Target, a TrmB family transcriptional regulator from an unclassified Halorubrum (possibly one domain of it): MHAQNGVSERPPKREAPLTPLPEQLDSHAAKLLYLYLDAVGPATAEELSAALRIRKISLYPLLRHLASRDIVSRDGQTYRV

Starting nanobody: DVQLQESGGGLVQAGGSLRLSCAASGSIDSIQVMGWWRQAPGKEREFVARIFNSGRTDLADSVKGRFTISIDSAENTLALQMNRLKPEDTAVYYCFAFDGGVYWGQGTQVTVSS

Computed backbone of the complex, before any changes:
Amino acid sequence: MHAQNGVSERPPKREAPLTPLPEQLDSHAAKLLYLYLDAVGPATAEELSAALRIRKISLYPLLRHLASRDIVSRDGQTYRV
Amino acid sequence: DVQLQESGGGLVQAGGSLRLSCAASGSIDSIQVMGWWRQAPGKEREFVARIFNSGRTDLADSVKGRFTISIDSAENTLALQMNRLKPEDTAVYYCFAFDGGVYWGQGTQVTVSS
Repeated sequence: MHAQNGVSERPPKREAPLTPLPEQLDSHAAKLLYLYLDAVGPATAEELSAALRIRKISLYPLLRHLASRDIVSRDGQTYRV
Repeated sequence: DVQLQESGGGLVQAGGSLRLSCAASGSIDSIQVMGWWRQAPGKEREFVARIFNSGRTDLADSVKGRFTISIDSAENTLALQMNRLKPEDTAVYYCFAFDGGVYWGQGTQVTVSS
């Protein structure tokens, strides 16, 4: 599934900011987490928990899952795509 | 849904300044995080700056000390003040917002001539 810009009812003329969603993203939470990191940039688990409204106990298994699939990487205390 | 529209791009001489604006359709004060990315032709997009609803800002190392990101609550706009511009800053600049989802503007061209 391709990530689409939700700002406009029509696609943008340029596709440059859009990154297709990896097909391994199999839940709404995983998709939203990816979109956040893709658009907003690197973030800590605390920042992700607050932004996505996902408790850390649920967030950490998700991050480990995505990291095991090389969708997300960890650099110190931050995660990035 | 948040709709975003950039303005303020153009042609400027190296060493000059530009101010980009991004108008938002909803209340900008309630948006969790906003920011700017840029992309030059044939290159990967590059993070420029972000501002959180707490007021915290982060800027890319390549623009620190030259660019400033801010929110103008009265005008309901996000701004990017770009000073001491270099030819390497030439790109299409995209405004983004995250508020339960990701939203992008259509982009505005900035061209810095040497």

The site is a mostly hydrophobic helical surface comprising target L32, L35, Y36, A39, V40, A50, A51 and L52, along with helical E47 and loop residues P42 and R53. The starting binder covers it with CDR3 residues F96, F98 and V102, helped by CDR1, CDR2 and the framework. Numbering is sequential along each chain, not an antibody scheme. All structures and changes in binding come from computation, with nothing measured.

## Variant 1: CDR2 and CDR3

With F52→M + R56→S + F98→W + Y103→L, predicted affinity is lower. The pose shifts, and W98 adds packing on target L35 and a hydrogen bond to the A51 backbone. Binder M52 rests on target E47, but S56 gives up arginine's salt bridge to it, and L103, like the tyrosine, has no steady partner. The missing charge pair may be the cost, though no edit is isolated.

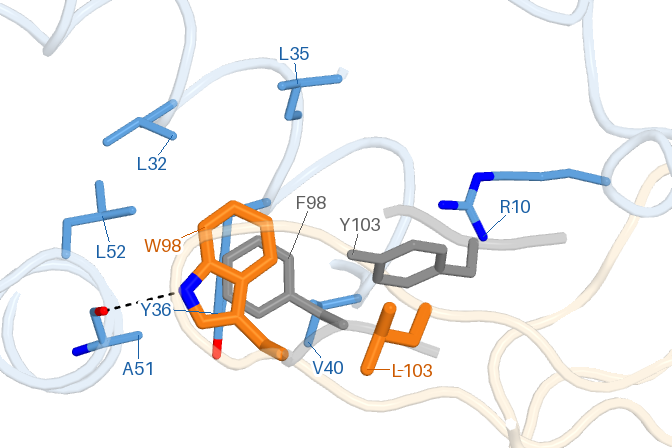
F98→W and Y103→L, with old side chains gray, new ones orange and target residues, including L32, L35, Y36 and A51, blue. These views use one predicted model apiece and draw its polar contacts as dashes; the text counts only contacts that most of the models share.

## Variant 2: along CDR3

F98→L + G100→S + G101→S + V102→S brings a large predicted loss, and the binder cannot be placed reliably. Binder F98 had touched target L32, Y36, V40, A51 and L52, while V102 covered L35 and A39. Shrinking one and making the other polar plausibly strips too much hydrophobic surface.

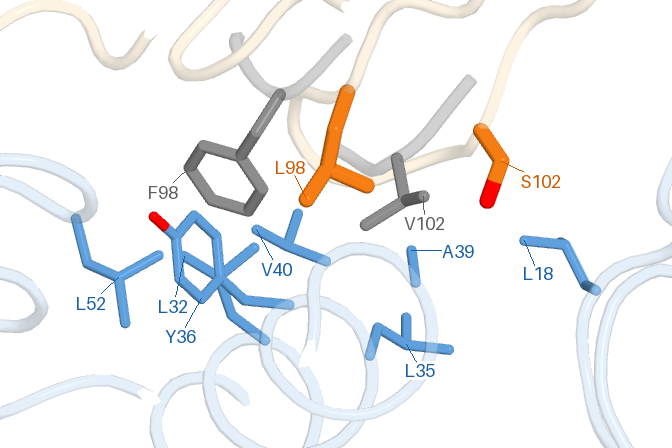
F98→L and V102→S with target L32, L35, Y36, A39 and V40.

## Variant 3: positions 96 and 101

The modelled interaction gets weaker with F96→I + G101→L, and the pose is uncertain. Binder F96 had lain against target A39 and V40, while G101 only grazed L32. Isoleucine may fit poorly, or the loop may need glycine's flexibility.

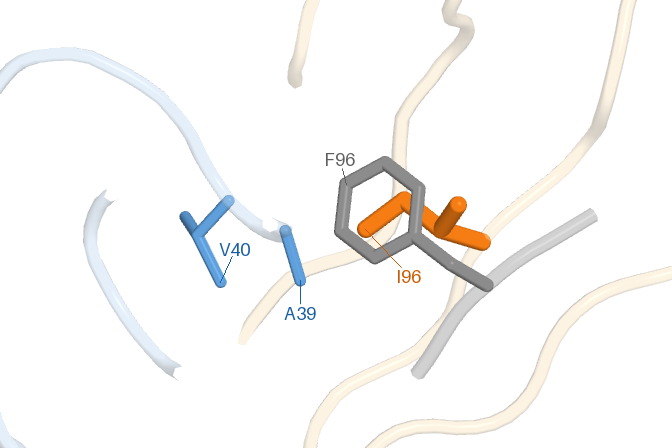
F96→I beside target A39 and V40.

## Variant 4: positions 32 and 100

Q32→N + G100→M gives a predicted gain and becomes the working design. Where glycine only brushed target L32, M100 lies across L32, L52 and R53, in a shifted pose. Binder N32 packs against target A51, replacing glutamine's hydrogen bond to that backbone. Methionine's added hydrophobic reach is the likelier cause, though the edits come together.

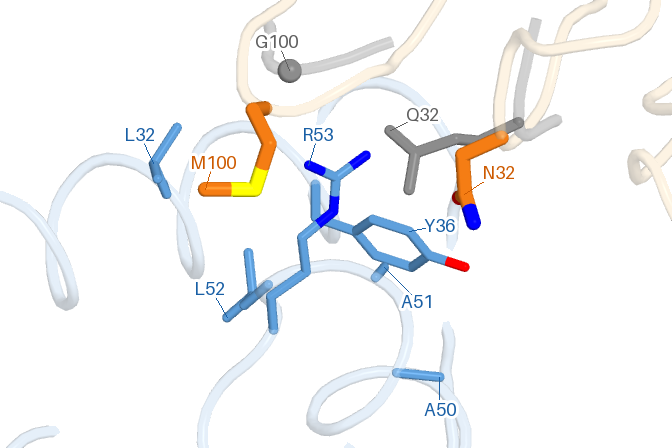
G100→M and Q32→N with target L32, A51, L52 and R53.

## Variant 5: positions 32 and 52

For N32→W + F52→I, the predicted effect is negative. W32 spreads from target A51 onto Y36 and A50, but I52 loses phenylalanine's contact with V40 and scarcely reaches E47. The pose moves, and binder R50 loses its hydrogen bond to the target's P42 backbone. The extra CDR1 contact may come at the expense of CDR2.

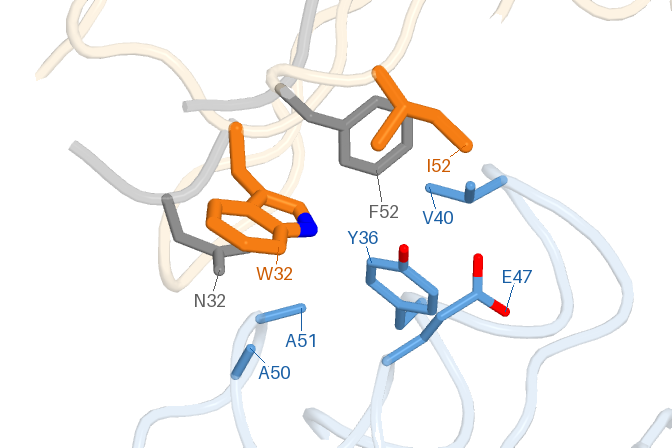
N32→W and F52→I with target Y36, V40, E47, A50 and A51.

## Variant 6: position 56

R56→L lowers predicted affinity. Leucine cannot replace the salt bridge to target E47 and finds no other partner. Binder N32 also slips off target A51, and binder R50 off the P42 backbone. This single edit suggests that the charge pair helps seat the binder.

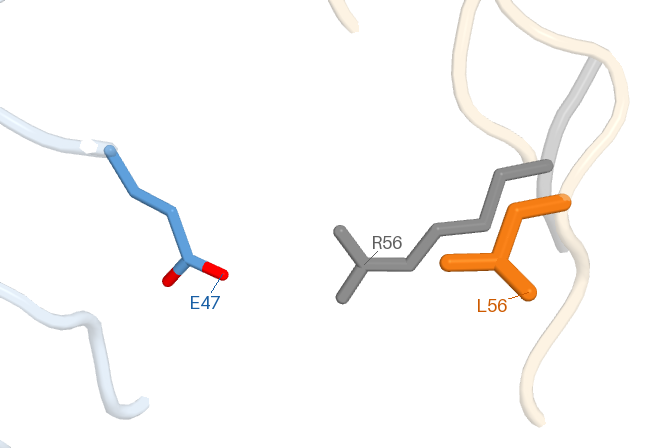
R56→L beside target E47.

## Variant 7: position 98

With F98→W, the modelled interaction gets stronger, and the edit is carried forward. Tryptophan keeps target Y36, V40 and A51, gives up L52, and adds L32 and L35. It also hydrogen-bonds to the A51 backbone, presumably through the indole NH that phenylalanine lacks. The loss in variant 1 therefore probably came from the accompanying edits.

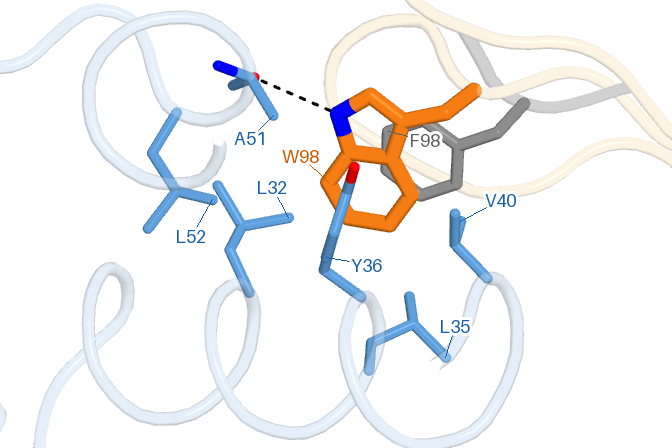
F98→W among target L32, L35, Y36, V40, A51 and L52.

## Variant 8: positions 30 and 56

Predicted affinity is higher with S30→G + R56→K, and both edits join the working design. Lysine preserves the salt bridge to target E47. Serine had no steady contact, whereas the G30 backbone hydrogen-bonds to target R53, perhaps because glycine frees CDR1 to bend. Framework W104 also picks up target P11. Neither edit can be credited separately.

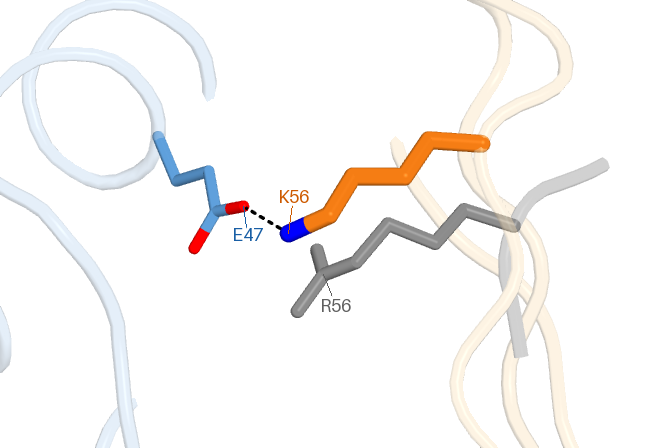
R56→K beside target E47.

## Variant 9: all three CDRs

D29→A + R50→K + S54→N + F96→L yields a predicted gain and is kept. Binder positions 29 and 54 have no steady partner before or after. K50 retains the hydrogen bond to the target's V40 backbone but drops the one to P42. As the pose shifts, L96 takes target A39 in place of V40, and framework W37 moves the opposite way, losing its A39 hydrogen bond. The bond from binder G30 to target R53 goes too, so the contacts do not readily explain the gain.

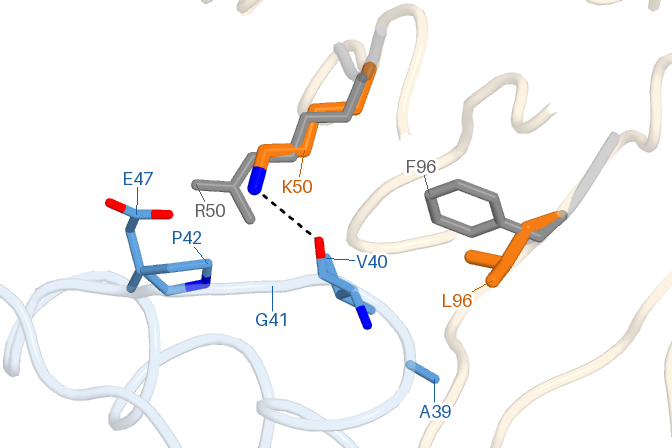
R50→K and F96→L with target A39, V40 and P42.

## Variant 10: positions 98 and 102

W98→M + V102→W makes the modelled interaction much weaker, leaving no trustworthy pose. Methionine can supply neither the broad ring of W98 nor its hydrogen bond to target A51. Tryptophan may also be too bulky where valine met target L35 and A39.

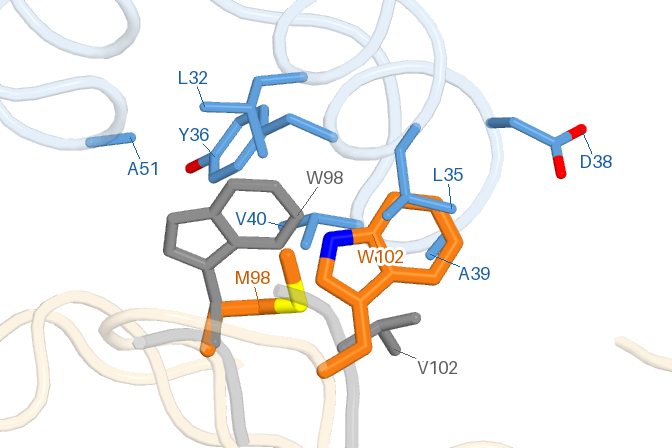
W98→M and V102→W laid onto the earlier pose, with target L35, Y36, A39 and A51.

## Variant 11: positions 32 and 98

Predicted affinity is far lower with N32→M + W98→M, and the binder's placement is unresolved. Both original residues touched target A51. Removal of the tryptophan, shared with variant 10, is the main suspect, though M32 may contribute.

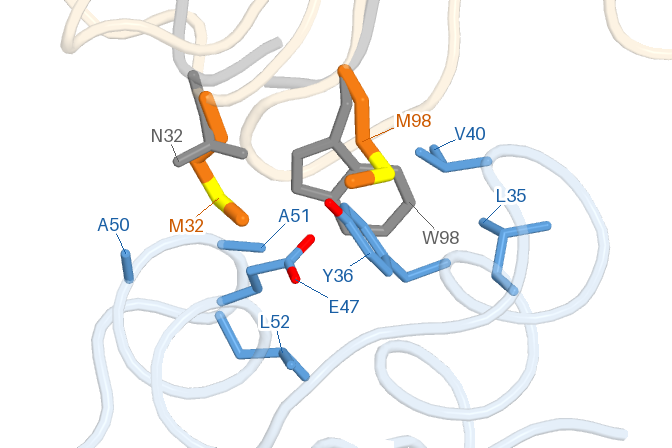
W98→M and N32→M laid onto the earlier pose, with target L35, Y36, V40 and A51.

## Variant 12: positions 52 and 98

The predicted effect of F52→R + W98→I is strongly negative. Binder F52 had rested on target E47, where arginine could in principle form a salt bridge, but no reliable pose emerges to show one. Isoleucine, though hydrophobic, is probably too small to span the tryptophan's patch.

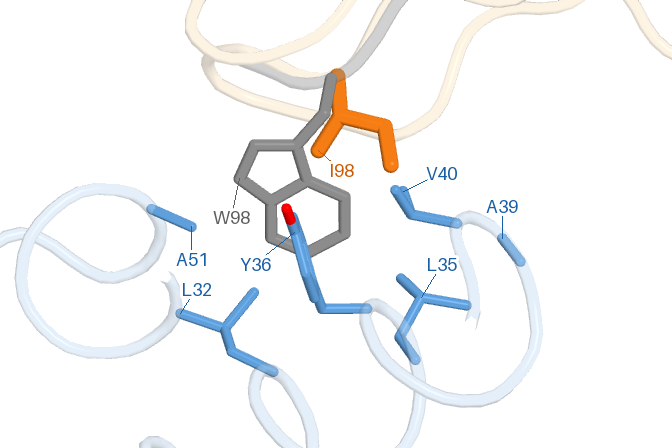
W98→I laid onto the earlier pose, with target L32, L35, Y36, V40 and A51.

## Variant 13: positions 32, 50, 98 and 102

N32→I + K50→T + W98→M + V102→A produces a large predicted loss, and the binder docks differently. M98 keeps target L32, L35 and Y36 but lets go of V40 and A51, while T50 loses the hydrogen bond to the V40 backbone. Binder I32 moves from target A51 to L18, and A102 from L35 and A39 to Y36. Too little seems to remain to hold the original orientation.

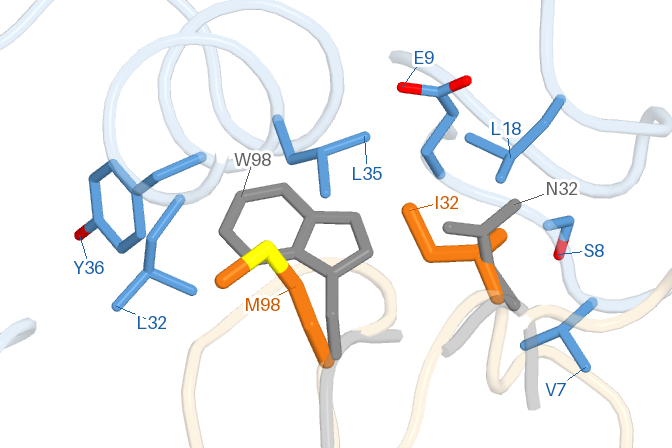
W98→M and N32→I, with the old binder laid onto the new pose, near target L18, L32, L35 and Y36.

## Variant 14: positions 52 and 99

With F52→P + D99→V, the modelled interaction gets far weaker. Proline hardly reaches target E47, on which phenylalanine packed, and valine abolishes the salt bridge between binder D99 and target R53. The shifted pose lets binder K50 pair with target E47 and bond to the P42 backbone, apparently without compensating. Proline may also strain CDR2.

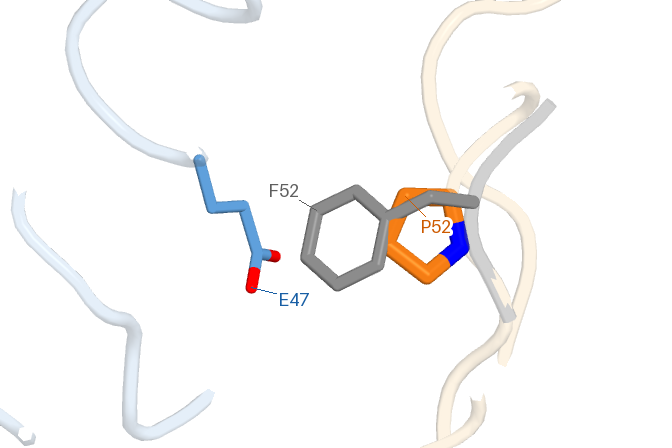
F52→P beside target E47, with the old binder laid onto the new pose.

## Variant 15: positions 98 and 100

W98→S + M100→V sharply lowers predicted affinity, and no dependable pose is found. Small, polar serine would leave the target's hydrophobic center uncovered, and valine probably lacks methionine's reach to target L52 and R53.

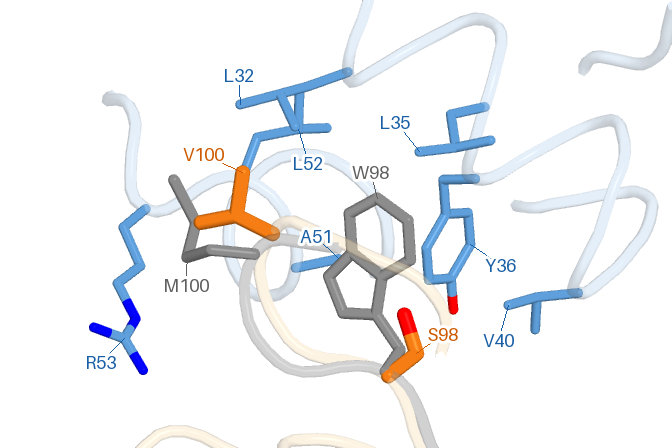
W98→S and M100→V laid onto the earlier pose, with target Y36, V40, A51, L52 and R53.

## Variant 16: position 101

G101→P causes a large predicted loss. Both residues merely graze target L35, so direct contacts do not explain it. The pose shifts, suggesting that proline's restricted backbone distorts the loop that presents binder W98, M100 and V102.

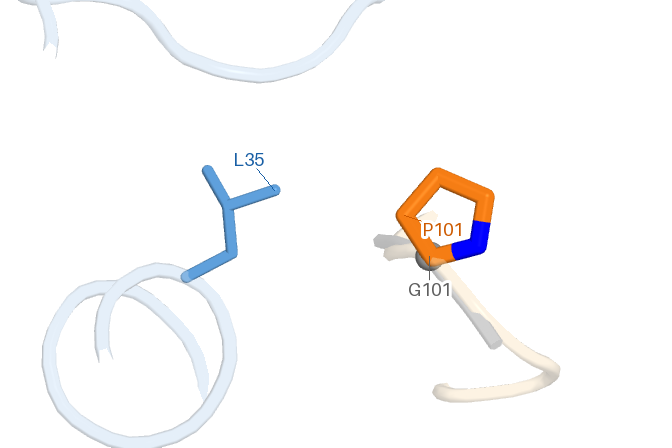
G101→P beside target L35, with the old binder laid onto the new pose.

## The resulting design

The best design is variant 9: DVQLQESGGGLVQAGGSLRLSCAASGSIAGINVMGWWRQAPGKEREFVAKIFNNGKTDLADSVKGRFTISIDSAENTLALQMNRLKPEDTAVYYCLAWDMGVYWGQGTQVTVSS

It carries D29→A + S30→G + Q32→N + R50→K + S54→N + R56→K + F96→L + F98→W + G100→M. Its predicted affinity is far higher than at the start, and its interface is modelled with confidence.

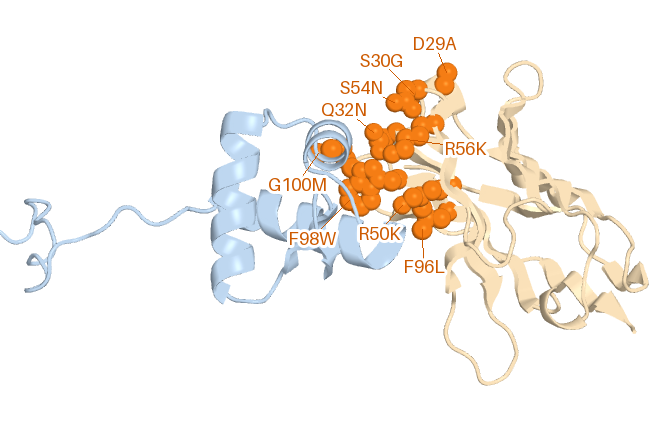
The final complex, with the target pale blue, the binder pale orange and side chains that differ from the start as orange spheres.

## What this target wants

The predictions favor a hydrophobic CDR3 centered on tryptophan at 98, covering target L32, L35, Y36, V40 and A51 and hydrogen-bonding to the A51 backbone. Around it they favor a long, flexible side chain at binder 100 for target L52 and R53, and medium-sized aliphatic ones at 96 and 102 for target A39 and L35. Binder N32, V33 and framework W37 complete the packing.

At the rim, the favored design has an acid at binder 99 facing target R53, phenylalanine at 52 against target E47, and a long hydrogen-bond donor at 50 for the target's V40 backbone. A positive charge at binder 56 looks useful, although its bridge to target E47 is not among the final contacts.

The predictions argue against leucine at binder 56, proline in place of G101, and smaller, nonaromatic residues at 98. The last were always tried with other edits, but every such variant shows a large predicted loss.